# Exploring a minibinder's interface with COMM domain-containing protein 1

Target sequence: MELKHFDFFLNSLVKKLYHKDKSITNEYLQEGVIDSQLGSDQVISLVDTLEPILLQIGHSDLSQNALEKLLEPLELRQDFHQHFLKFWEQQRDEIRSIVRNELIFNDRLSGVSWRVDMKTNSKKISNINQPIAIVELLLSRNQQEREDTKSIMFEIDKTQISNLVNQIEEIESLLEKGIQQKN

Starting binder sequence: MLSSEEREFLLFDLAMFLFLKIALKMVLESIDNGNGELASREFDEDLFEEYFDHLFKRLFSGGDDDDDDDDDDEKDFFKKMKKKAKYRRR

Predicted starting complex, target first:
């Protein structure tokens, strides 16, 4: 098995797992590496080994050290090990964005509630009273099947809110440009 | 490459981001005013549809020099959002 076949597996499994591409079957994977002389049992074994790892690293915020510890038991050939690390560095922002977007956009934001409190003991400023907001986002999942409400609650101060508003305005600008333009 | 269906999904995403942005601005206002009451706001599709119909006409109709008008439209939308916010005493 060559490095190009390993790269094909990594990219295909990311499409299967995070882009929900149902055309990525074990048969698809076998056909894509037919020139590698891998048998069907070897393809299945590789999928069973790689899929859980790719799922874990996409849903977790692992440090590079934690990722290297996760990969150690696989005892990958050195070129495959380095390629995996490079692959993850290149793909992590996109995959993390997909995971976050699935949480947000599979759930509809139906409401926001908040309360302002004074925080008397903050990690950031331990001896100064500062106003904080406790914000709850109400998420509903369902359009057609059933109502299933979840909430996300977090503390946020004035500076953090202002930064988040600015980030949302940047997102709005990008979306408006995408709506206005046709290729 | 964007179909009309893809544009509708993008407009819905804009509505969600605008709702969140306006709610966060209301949180900022509560902080600035020292208002400790529990507050809430539900997503109102009719209000956002009205706003986005207006915004959509401006974005796709054309080359108006409207930067100031865009700010005024959002301020008016923010005022409407505040009128429907619910505040409760503890």
């Amino acid at each position: 098995m060559e490095l190009k076949h390993f790269d094909f597996f990594l990219n295909s499994l990311v499409k299967k797992l995070y882009h929900k591409d149902k055309s990525i079957t074990n048969e698809y994977l076998q056909e894509g590496v037919i020139d590698s002389q891998l048998g069907s049992d070897q393809v299945i074994s590789l999928v069973d080994t790689l899929e859980p790892i790719l799922l874990q690293i996409g849903h977790s915020d692992l440090s590079q050290n934690a990722l290297e510890k996760l990969l150690e038991p696989l005892e990958l050939r050195q070129d495959f090990h380095q390629h995996f690390l490079k692959f993850w560095e290149q793909q992590r922002d996109e995959i993390r964005s997909i995971v976050r977007n699935e949480l947000i956009f599979n759930d509809r934001l139906s409401g926001v509630s908040w309360r302002v409190d004074m925080k008397t003991n903050s990690k950031k400023i331990s001896n100064i009273n500062q106003p904080i907001a406790i914000v709850e986002l109400l998420l509903s999942r369902n359009q057609q099947e059933r109502e299933d409400t979840k909430s996300i609650m977090f503390e946020i101060d004035k500076t953090q809110i202002s930064n988040l508003v600015n980030q949302i305005e940047e997102i709005e600008s990008l979306l408006e440009k995408g709506i206005q333009q046709k290729n | 490459m964007l179909s009309s269906e893809e544009r509708e999904f993008l407009l819905f995403d804009l509505a969600m981001f605008l709702f969140l942005k306006i709610a966060l601005k209301m949180v900022l206002e509560s902080i600035d005013n020292g208002n400790g009451e529990l507050a809430s706001r539900e997503f109102d599709e009719d209000l956002f549809e009205e706003y986005f119909d207006h915004l959509f006409k401006r974005l796709f109709s054309g080359g108006d020099d409207d930067d100031d008008d865009d700010d005024d439209d959002e301020k008016d939308f923010f005022k409407k959002m505040k009128k429907k916010a619910k505040y409760r005493r503890r």

The target is COMM domain-containing protein 1 from Anaeramoeba flamelloides, possibly a single domain of it. The site combines a strand region, around target Arg108 to Val116, with a helical face running from target Lys158 to Gln180. The 90-residue binder lays its first helix across both, while a short binder strand pairs with the target's backbone.

All structures and binding effects here are inferred by computation, not observed in experiments. Each round makes replacements in the parent, the best binder so far, and is judged against it.

## Round 1: Phe17Trp and Arg90Lys

Binder Phe17 rests against target Ile168, Ile171 and Leu175, while Arg90, in a binder loop, has no lasting contact. Would you estimate that Phe17Trp with Arg90Lys strengthens, weakens or preserves binding?

Result: Preserves it, by the computed estimate, so the parent stays. Trp17 keeps both isoleucine contacts but loses target Leu175, and Lys90 finds no partner. The larger ring appears to fit without adding anything.

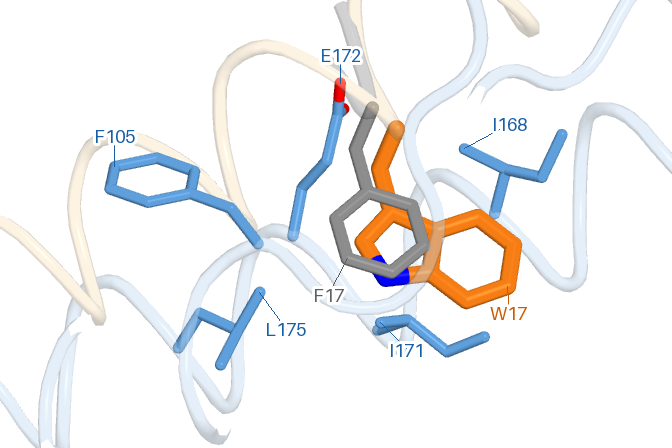
Phe17Trp, with the old side chain gray, the new one orange, and target residues including Ile168, Ile171 and Leu175 blue. The close-ups each come from a single predicted structure, whose polar contacts are dashed; the text follows the consensus of the predictions, so the two can differ.

## Round 2: Leu18Val

Consider Leu18Val, at a first-helix position that only grazes target Glu172. Does it raise, lower or preserve binding?

Result: Predicted binding is preserved, and the parent stays. Val18 now sits against target Glu172, but a nonpolar side chain probably gains little from an acidic neighbour.

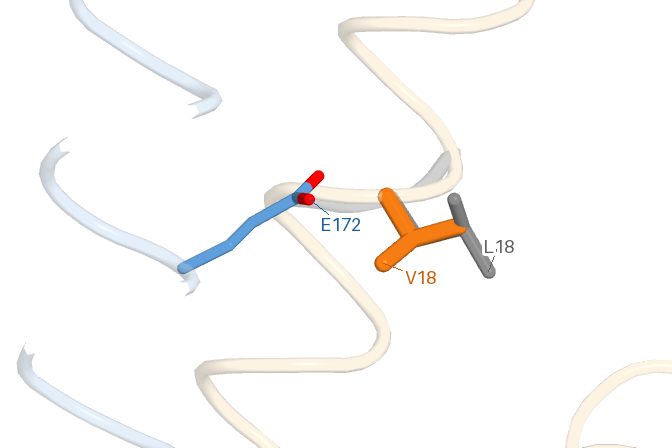
Leu18Val beside target Glu172.

## Round 3: Arg7Trp and Val27Tyr

In the binder's first helix, Arg7 has no stable partner and Val27 nestles against target Trp114 and Ile161. What do Arg7Trp and Val27Tyr do to binding?

Result: They severely impair predicted binding and are discarded. The binder can no longer be placed reliably on the target. Tyrosine may be too large for the space valine fills, though neither replacement is tested alone.

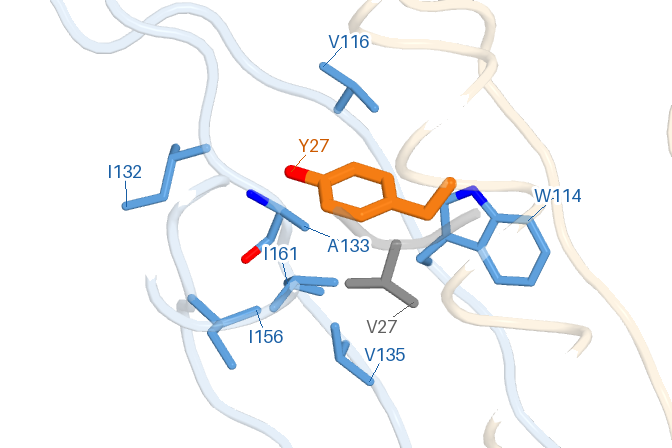
Val27Tyr among target residues including Trp114, Val116, Val135 and Ile161.

## Round 4: Leu20Gln and Leu24Gln

Binder Leu20 touches target Leu109 and Ile168. One turn along, binder Leu24 meets target Ile161, Leu164 and Val165. How would you rate Leu20Gln with Leu24Gln?

Result: Very harmful, the prediction says, so the parent stays. No dependable bound arrangement emerges. Burying polar amides in a hydrophobic patch is probably costly, although the share of each is unknown.

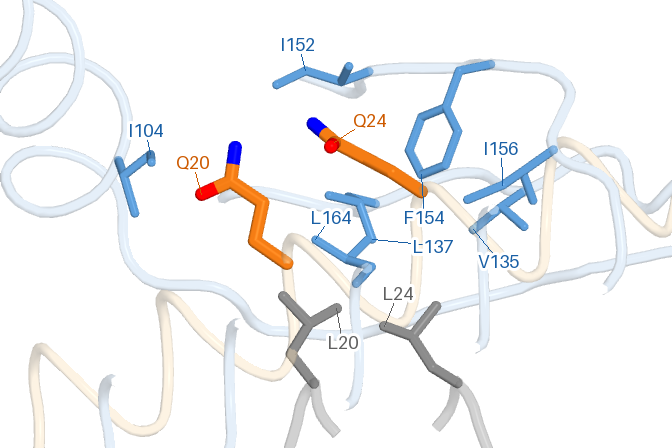
Leu20Gln and Leu24Gln overlaid on the parent's pose, with target residues including Val135, Leu137, Phe154 and Leu164.

## Round 5: Leu24Thr

Binder Leu24 lies against Ile161, Leu164 and Val165 of the target helix. What is your best estimate for Leu24Thr alone: stronger, weaker or unchanged binding?

Result: Weaker, as modelled, and it is dropped. Thr24 reaches the same residues, but binder Lys21 loses target Val165. Threonine is smaller, more polar and less suited to helices, so it probably fills this site less well.

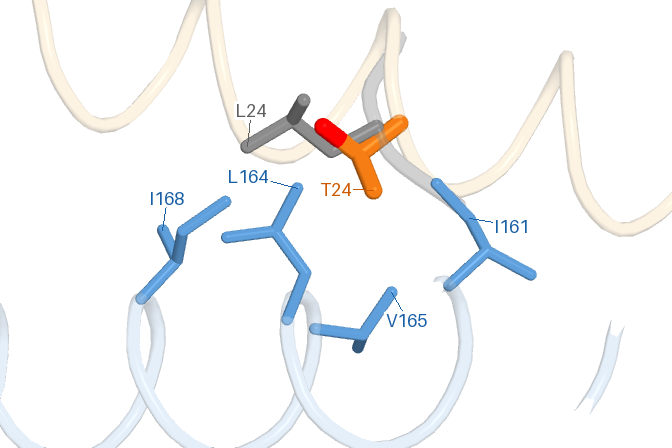
Leu24Thr with target Ile161, Leu164, Val165 and Ile168.

## Round 6: Leu24Ile and Ala39Met

Consider Leu24Ile, at that same hydrophobic patch, with Ala39Met in the binder strand, where alanine touches target Trp114 and shares a backbone hydrogen bond with it. Does the pair raise, lower or preserve binding?

Result: It preserves computed binding, and the parent stays. Ile24 retains only target Leu164, while Met39 keeps alanine's interactions. Set beside threonine, this suggests that nonpolar character matters more at position 24 than any particular contact, though new contacts elsewhere may compensate.

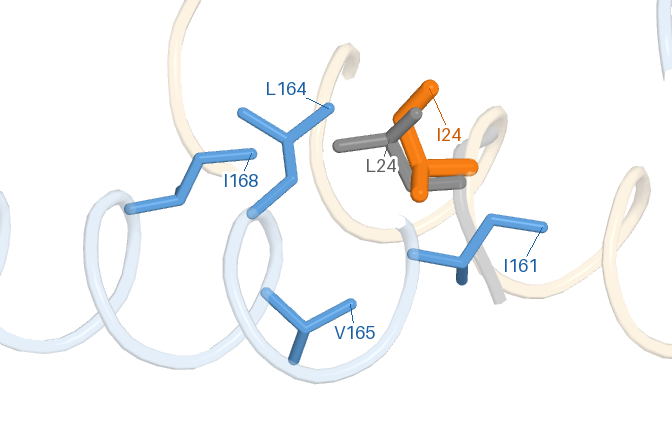
Leu24Ile with target Ile161, Leu164, Val165 and Ile168.

## Round 7: Ala39Ser

Binder Ala39 pairs with target Trp114 and leans against it. What does adding a hydroxyl through Ala39Ser do to binding?

Result: It leaves predicted binding about unchanged and is not kept. Ser39 maintains both interactions, and binder Arg41 gains contact with target Trp114. Backbone pairing needs no specific side chain, which may explain the tolerance in this parent.

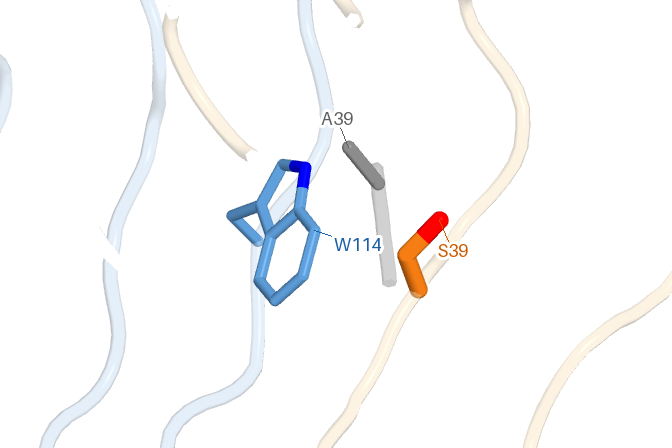
Ala39Ser beside target Trp114.

## Round 8: Met26Ile and Glu37Gln

Binder Met26 reaches from the first helix to target Trp114, and Glu37, in a binder loop, brushes target Trp114 and Arg115. How would you rate Met26Ile with Glu37Gln?

Result: Harmful, according to the model, so both are dropped. The new residues keep those contacts, but binder Ser30 loses its hydrogen bond to target Trp114. Branched isoleucine may disturb the fit around the ring, or removing a negative charge near target Arg115 may be responsible.

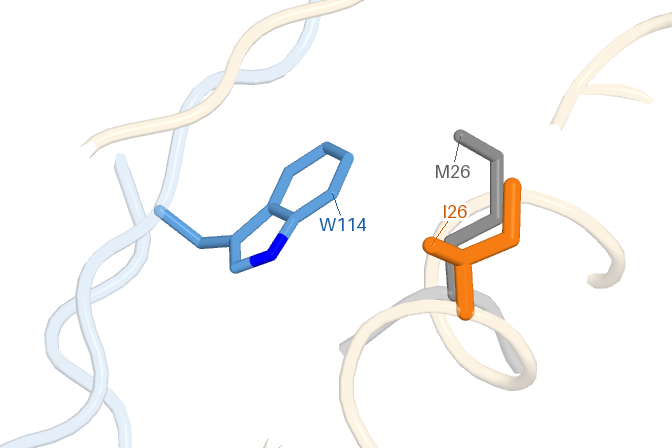
Met26Ile beside target Trp114.

## Round 9: Leu28Ala and Ala39Ser

Binder Leu28 lies against target Lys158 and Ile161, and binder Ala39 pairs with target Trp114. Would you expect Leu28Ala with Ala39Ser to strengthen, weaken or preserve binding?

Result: Preserve it, by the computed estimate, and the parent stays. Ala28 touches only target Ile161, and Ser39 remains paired. Binder Val27 and Ile31 pick up target Val135 and Ala133 respectively, so small adjustments may offset the missing bulk.

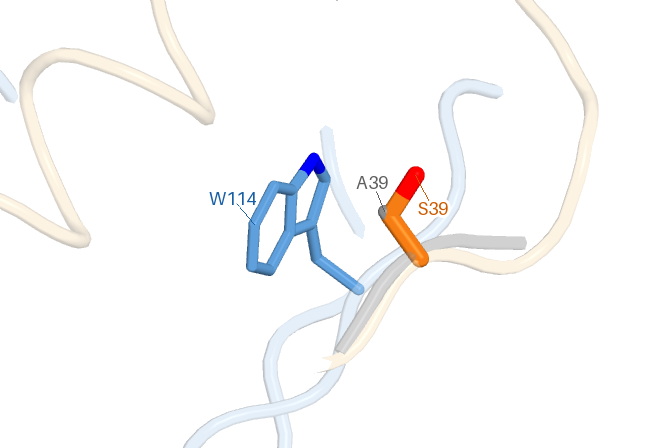
Ala39Ser next to target Trp114.

## Round 10: Ser30Asp

Consider Ser30Asp, near the end of the binder's first helix, where serine hydrogen-bonds to target Trp114. Does it raise, lower or preserve binding?

Result: It raises predicted binding, and Asp30 joins the parent. The hydrogen bond persists, and a carboxylate may be a better acceptor for tryptophan's ring NH than a hydroxyl. Other shifts could contribute: binder Arg41 meets target Trp114 and binder Arg58 forms a salt bridge with target Glu176, although binder Glu45 loses its bridge to target Arg108.

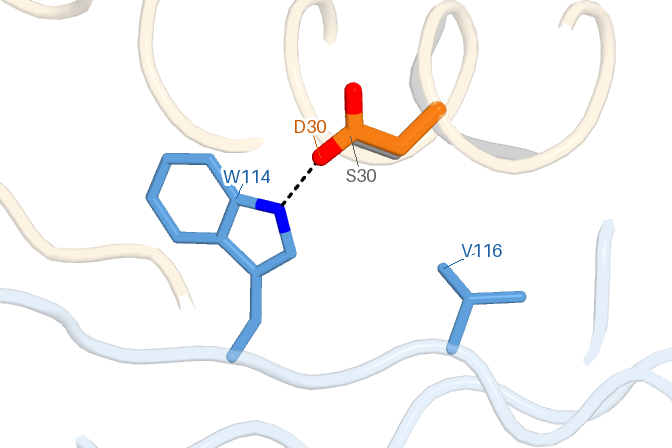
Ser30Asp with target Trp114 and Val116.

## Round 11: Met1Gly and Arg41Val

Binder Met1 has no regular partner. Arg41, in the binder strand, bonds to the backbone of target Val112 and touches target Trp114. What do Met1Gly and Arg41Val do to binding?

Result: They enhance modelled binding, and both join Asp30 in the parent. Val41 keeps arginine's interactions, and Gly1 just skims target Lys182. Valine favors strands and may steady the pairing, but the contacts do not explain the gain, and neither replacement can take sole credit.

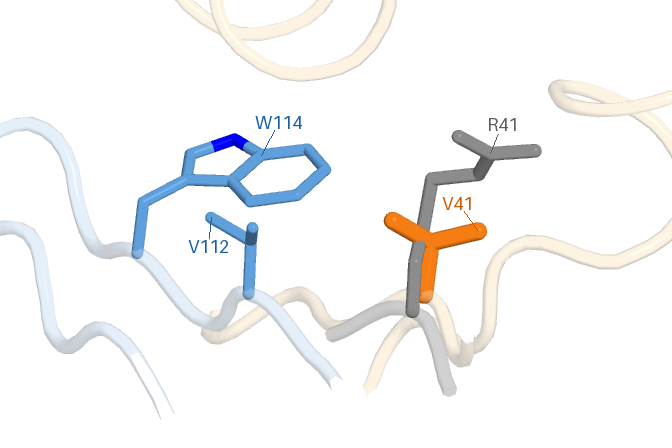
Arg41Val with target Val112 and Trp114.

## Round 12: Phe43Leu and Ala85Val

In the binder's loops, Phe43 touches target Ser110 and pairs with its backbone, while Ala85 makes no consistent contact. How would you rate Phe43Leu with Ala85Val?

Result: Most likely neutral, by prediction, so the parent stays. Leu43 retains both interactions, and Val85 reaches target Trp114. The backbone at position 43 may matter more than the aromatic ring.

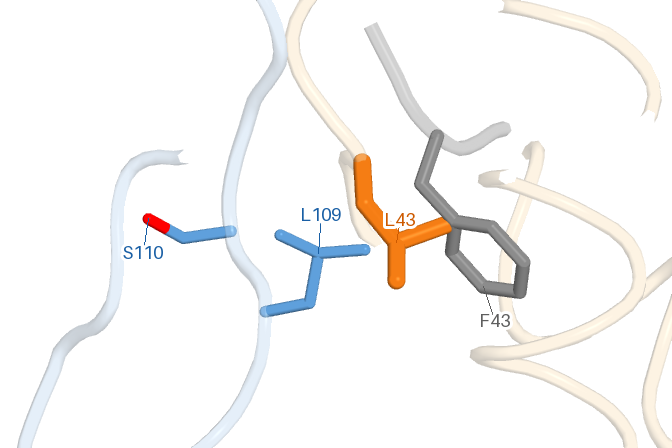
Phe43Leu with target Leu109 and Ser110.

## Round 13: Phe12Glu

Phe12, in the binder's first helix, rests on target Arg108. Would you estimate that Phe12Glu strengthens, weakens or preserves binding?

Result: Preserves it, as computed, and the parent stays. Glu12 makes only glancing contact with target Arg108, without a salt bridge. Opposite charges need not pair, and this position seems to contribute little.

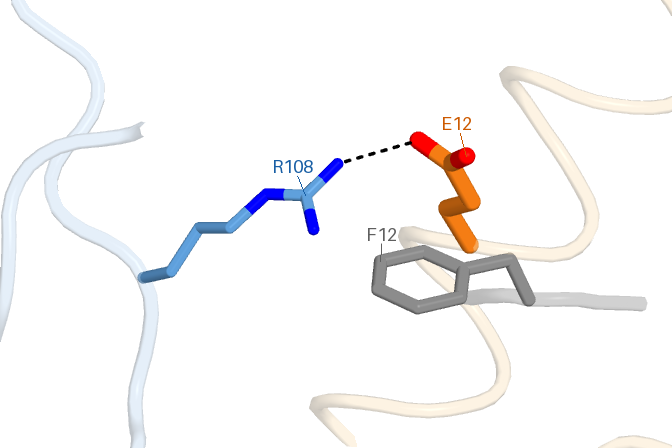
Phe12Glu beside target Arg108.

## Round 14: Arg7Leu and Asp32Leu

Consider Arg7Leu with Asp32Leu, at opposite ends of the first helix. Binder Arg7 grazes target Lys182, and binder Asp32 forms a salt bridge with target Lys158. Does the pair raise, lower or preserve binding?

Result: It lowers predicted binding sharply and is discarded. Neither leucine holds a contact with the target. The lost salt bridge is a plausible cause, but Arg7 is also replaced in round 3, so its loss may matter too.

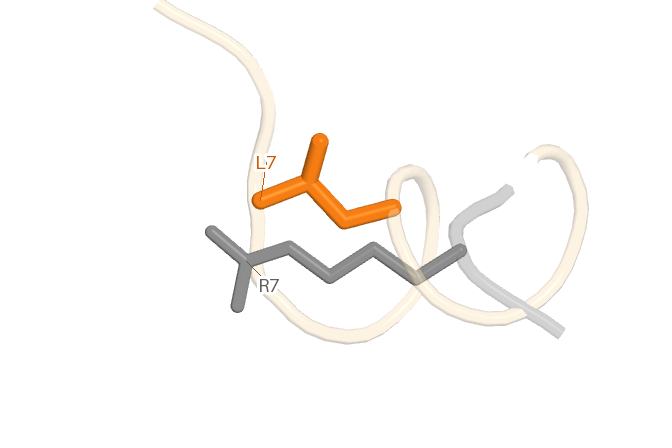
Arg7Leu, with the parent overlaid on the new pose and no target residue near enough to draw.

## Round 15: Ala39Ser

Binder Ala39 still touches and pairs with target Trp114, but the parent now carries Gly1, Asp30 and Val41. What does Ala39Ser do to binding here?

Result: It impairs computed binding, so alanine stays. Ser39 keeps the same contacts, which leaves the decline unexplained. Since serine is tolerated in rounds 7 and 9, Asp30 and Val41 may have made the surroundings of target Trp114 less accommodating to a hydroxyl.

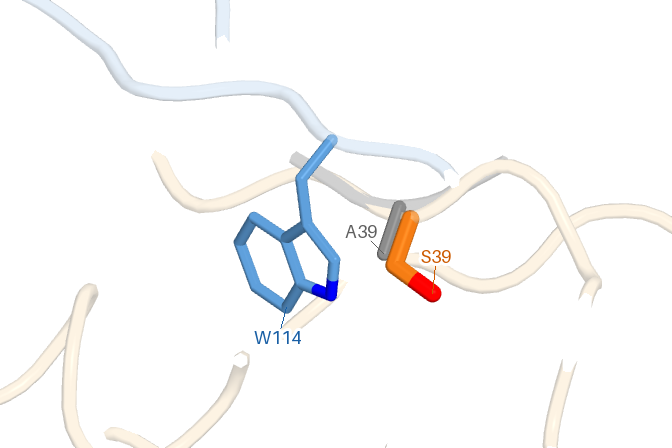
Ala39Ser with target Trp114.

## Round 16: Lys21Arg

Binder Lys21 stretches across target Val165, Ile168, Glu169 and Glu172, forming a salt bridge with the last. How would you rate Lys21Arg?

Result: Neutral, the model suggests, and the parent stays. Arg21 keeps these contacts and adds a bridge to target Glu169. The extra attraction may be offset by the cost of drawing charged groups away from water.

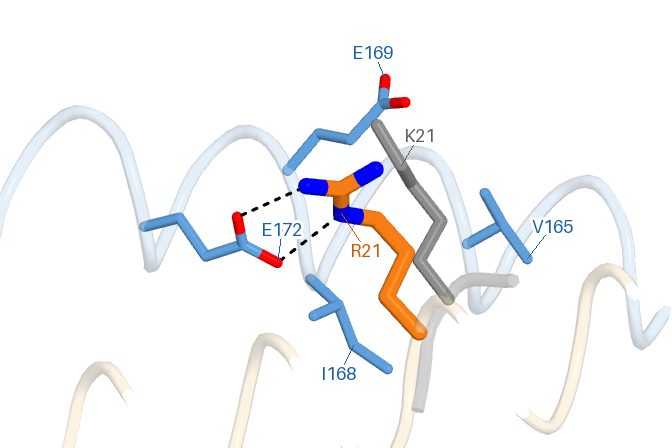
Lys21Arg with target Val165, Ile168, Glu169 and Glu172.

## Round 17: Phe9Leu

Phe9, early in the binder's first helix, has no persistent target contact. What is your best estimate for Phe9Leu: stronger, weaker or unchanged binding?

Result: About unchanged, by prediction, so it is not kept. Leu9 settles against target Ile104, a contact that is probably too peripheral to matter much.

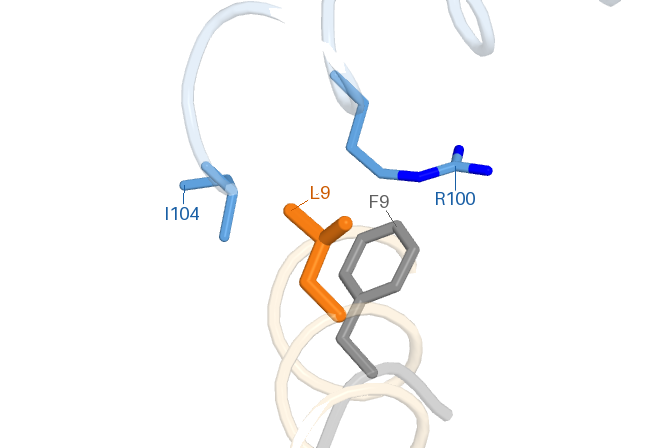
Phe9Leu with target Arg100 and Ile104.

## Round 18: Leu28Tyr

Consider Leu28Tyr, where the binder's leucine meets target Lys158 and Ile161. Does it raise, lower or preserve binding?

Result: It preserves modelled binding, and the parent stays. Tyr28 keeps both partners, while binder Val27 gains target Val135 and binder Leu24 loses target Ile161. With alanine also tolerated, position 28 appears to have room for varied sizes.

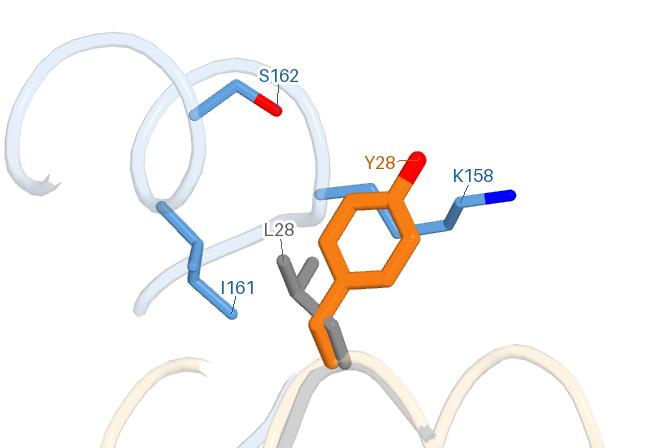
Leu28Tyr with target Lys158, Ile161 and Ser162.

## The design with Met1Gly, Ser30Asp and Arg41Val

The best design overall comes from round 11. It is predicted to bind better than the starting binder, and its interface is modelled with confidence.

Final binder sequence: GLSSEEREFLLFDLAMFLFLKIALKMVLEDIDNGNGELASVEFDEDLFEEYFDHLFKRLFSGGDDDDDDDDDDEKDFFKKMKKKAKYRRR

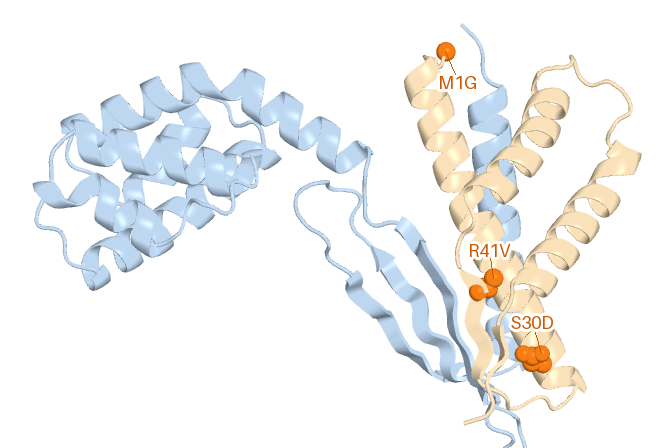
The whole final complex, with the target pale blue, the binder pale orange and side chains that differ from the start as orange spheres.

## What this target wants from a binder

The predictions favor a hydrophobic helix face spanning the target's strand and helix, with an aromatic residue at binder position 17, leucine at 20, leucine or isoleucine at 24, and compact valine at 27. Complementary charges border it: lysine or arginine at binder 21 for target Glu172, and aspartate at binder 32 for target Lys158.

Around target Trp114, they favor binder Met26, Asp30, Ala39 and Val41, with binder positions 39, 41 and 43 pairing to the target's backbone. Only Asp30 shows a predicted benefit in isolation, since Val41 arrives with Gly1. Binder positions 9, 12, 18 and 28 accept the replacements tried without clear gain.

The predictions argue against polar residues at binder position 24, and against Ser39 in the improved parent. Paired replacements also suggest caution with a polar residue at 20, a bulky ring at 27, Ile26 with Gln37, and hydrophobic substitutes for Arg7 or Asp32. An added contact does not guarantee better predicted binding, and a replacement tolerated in one parent needs checking again in the next.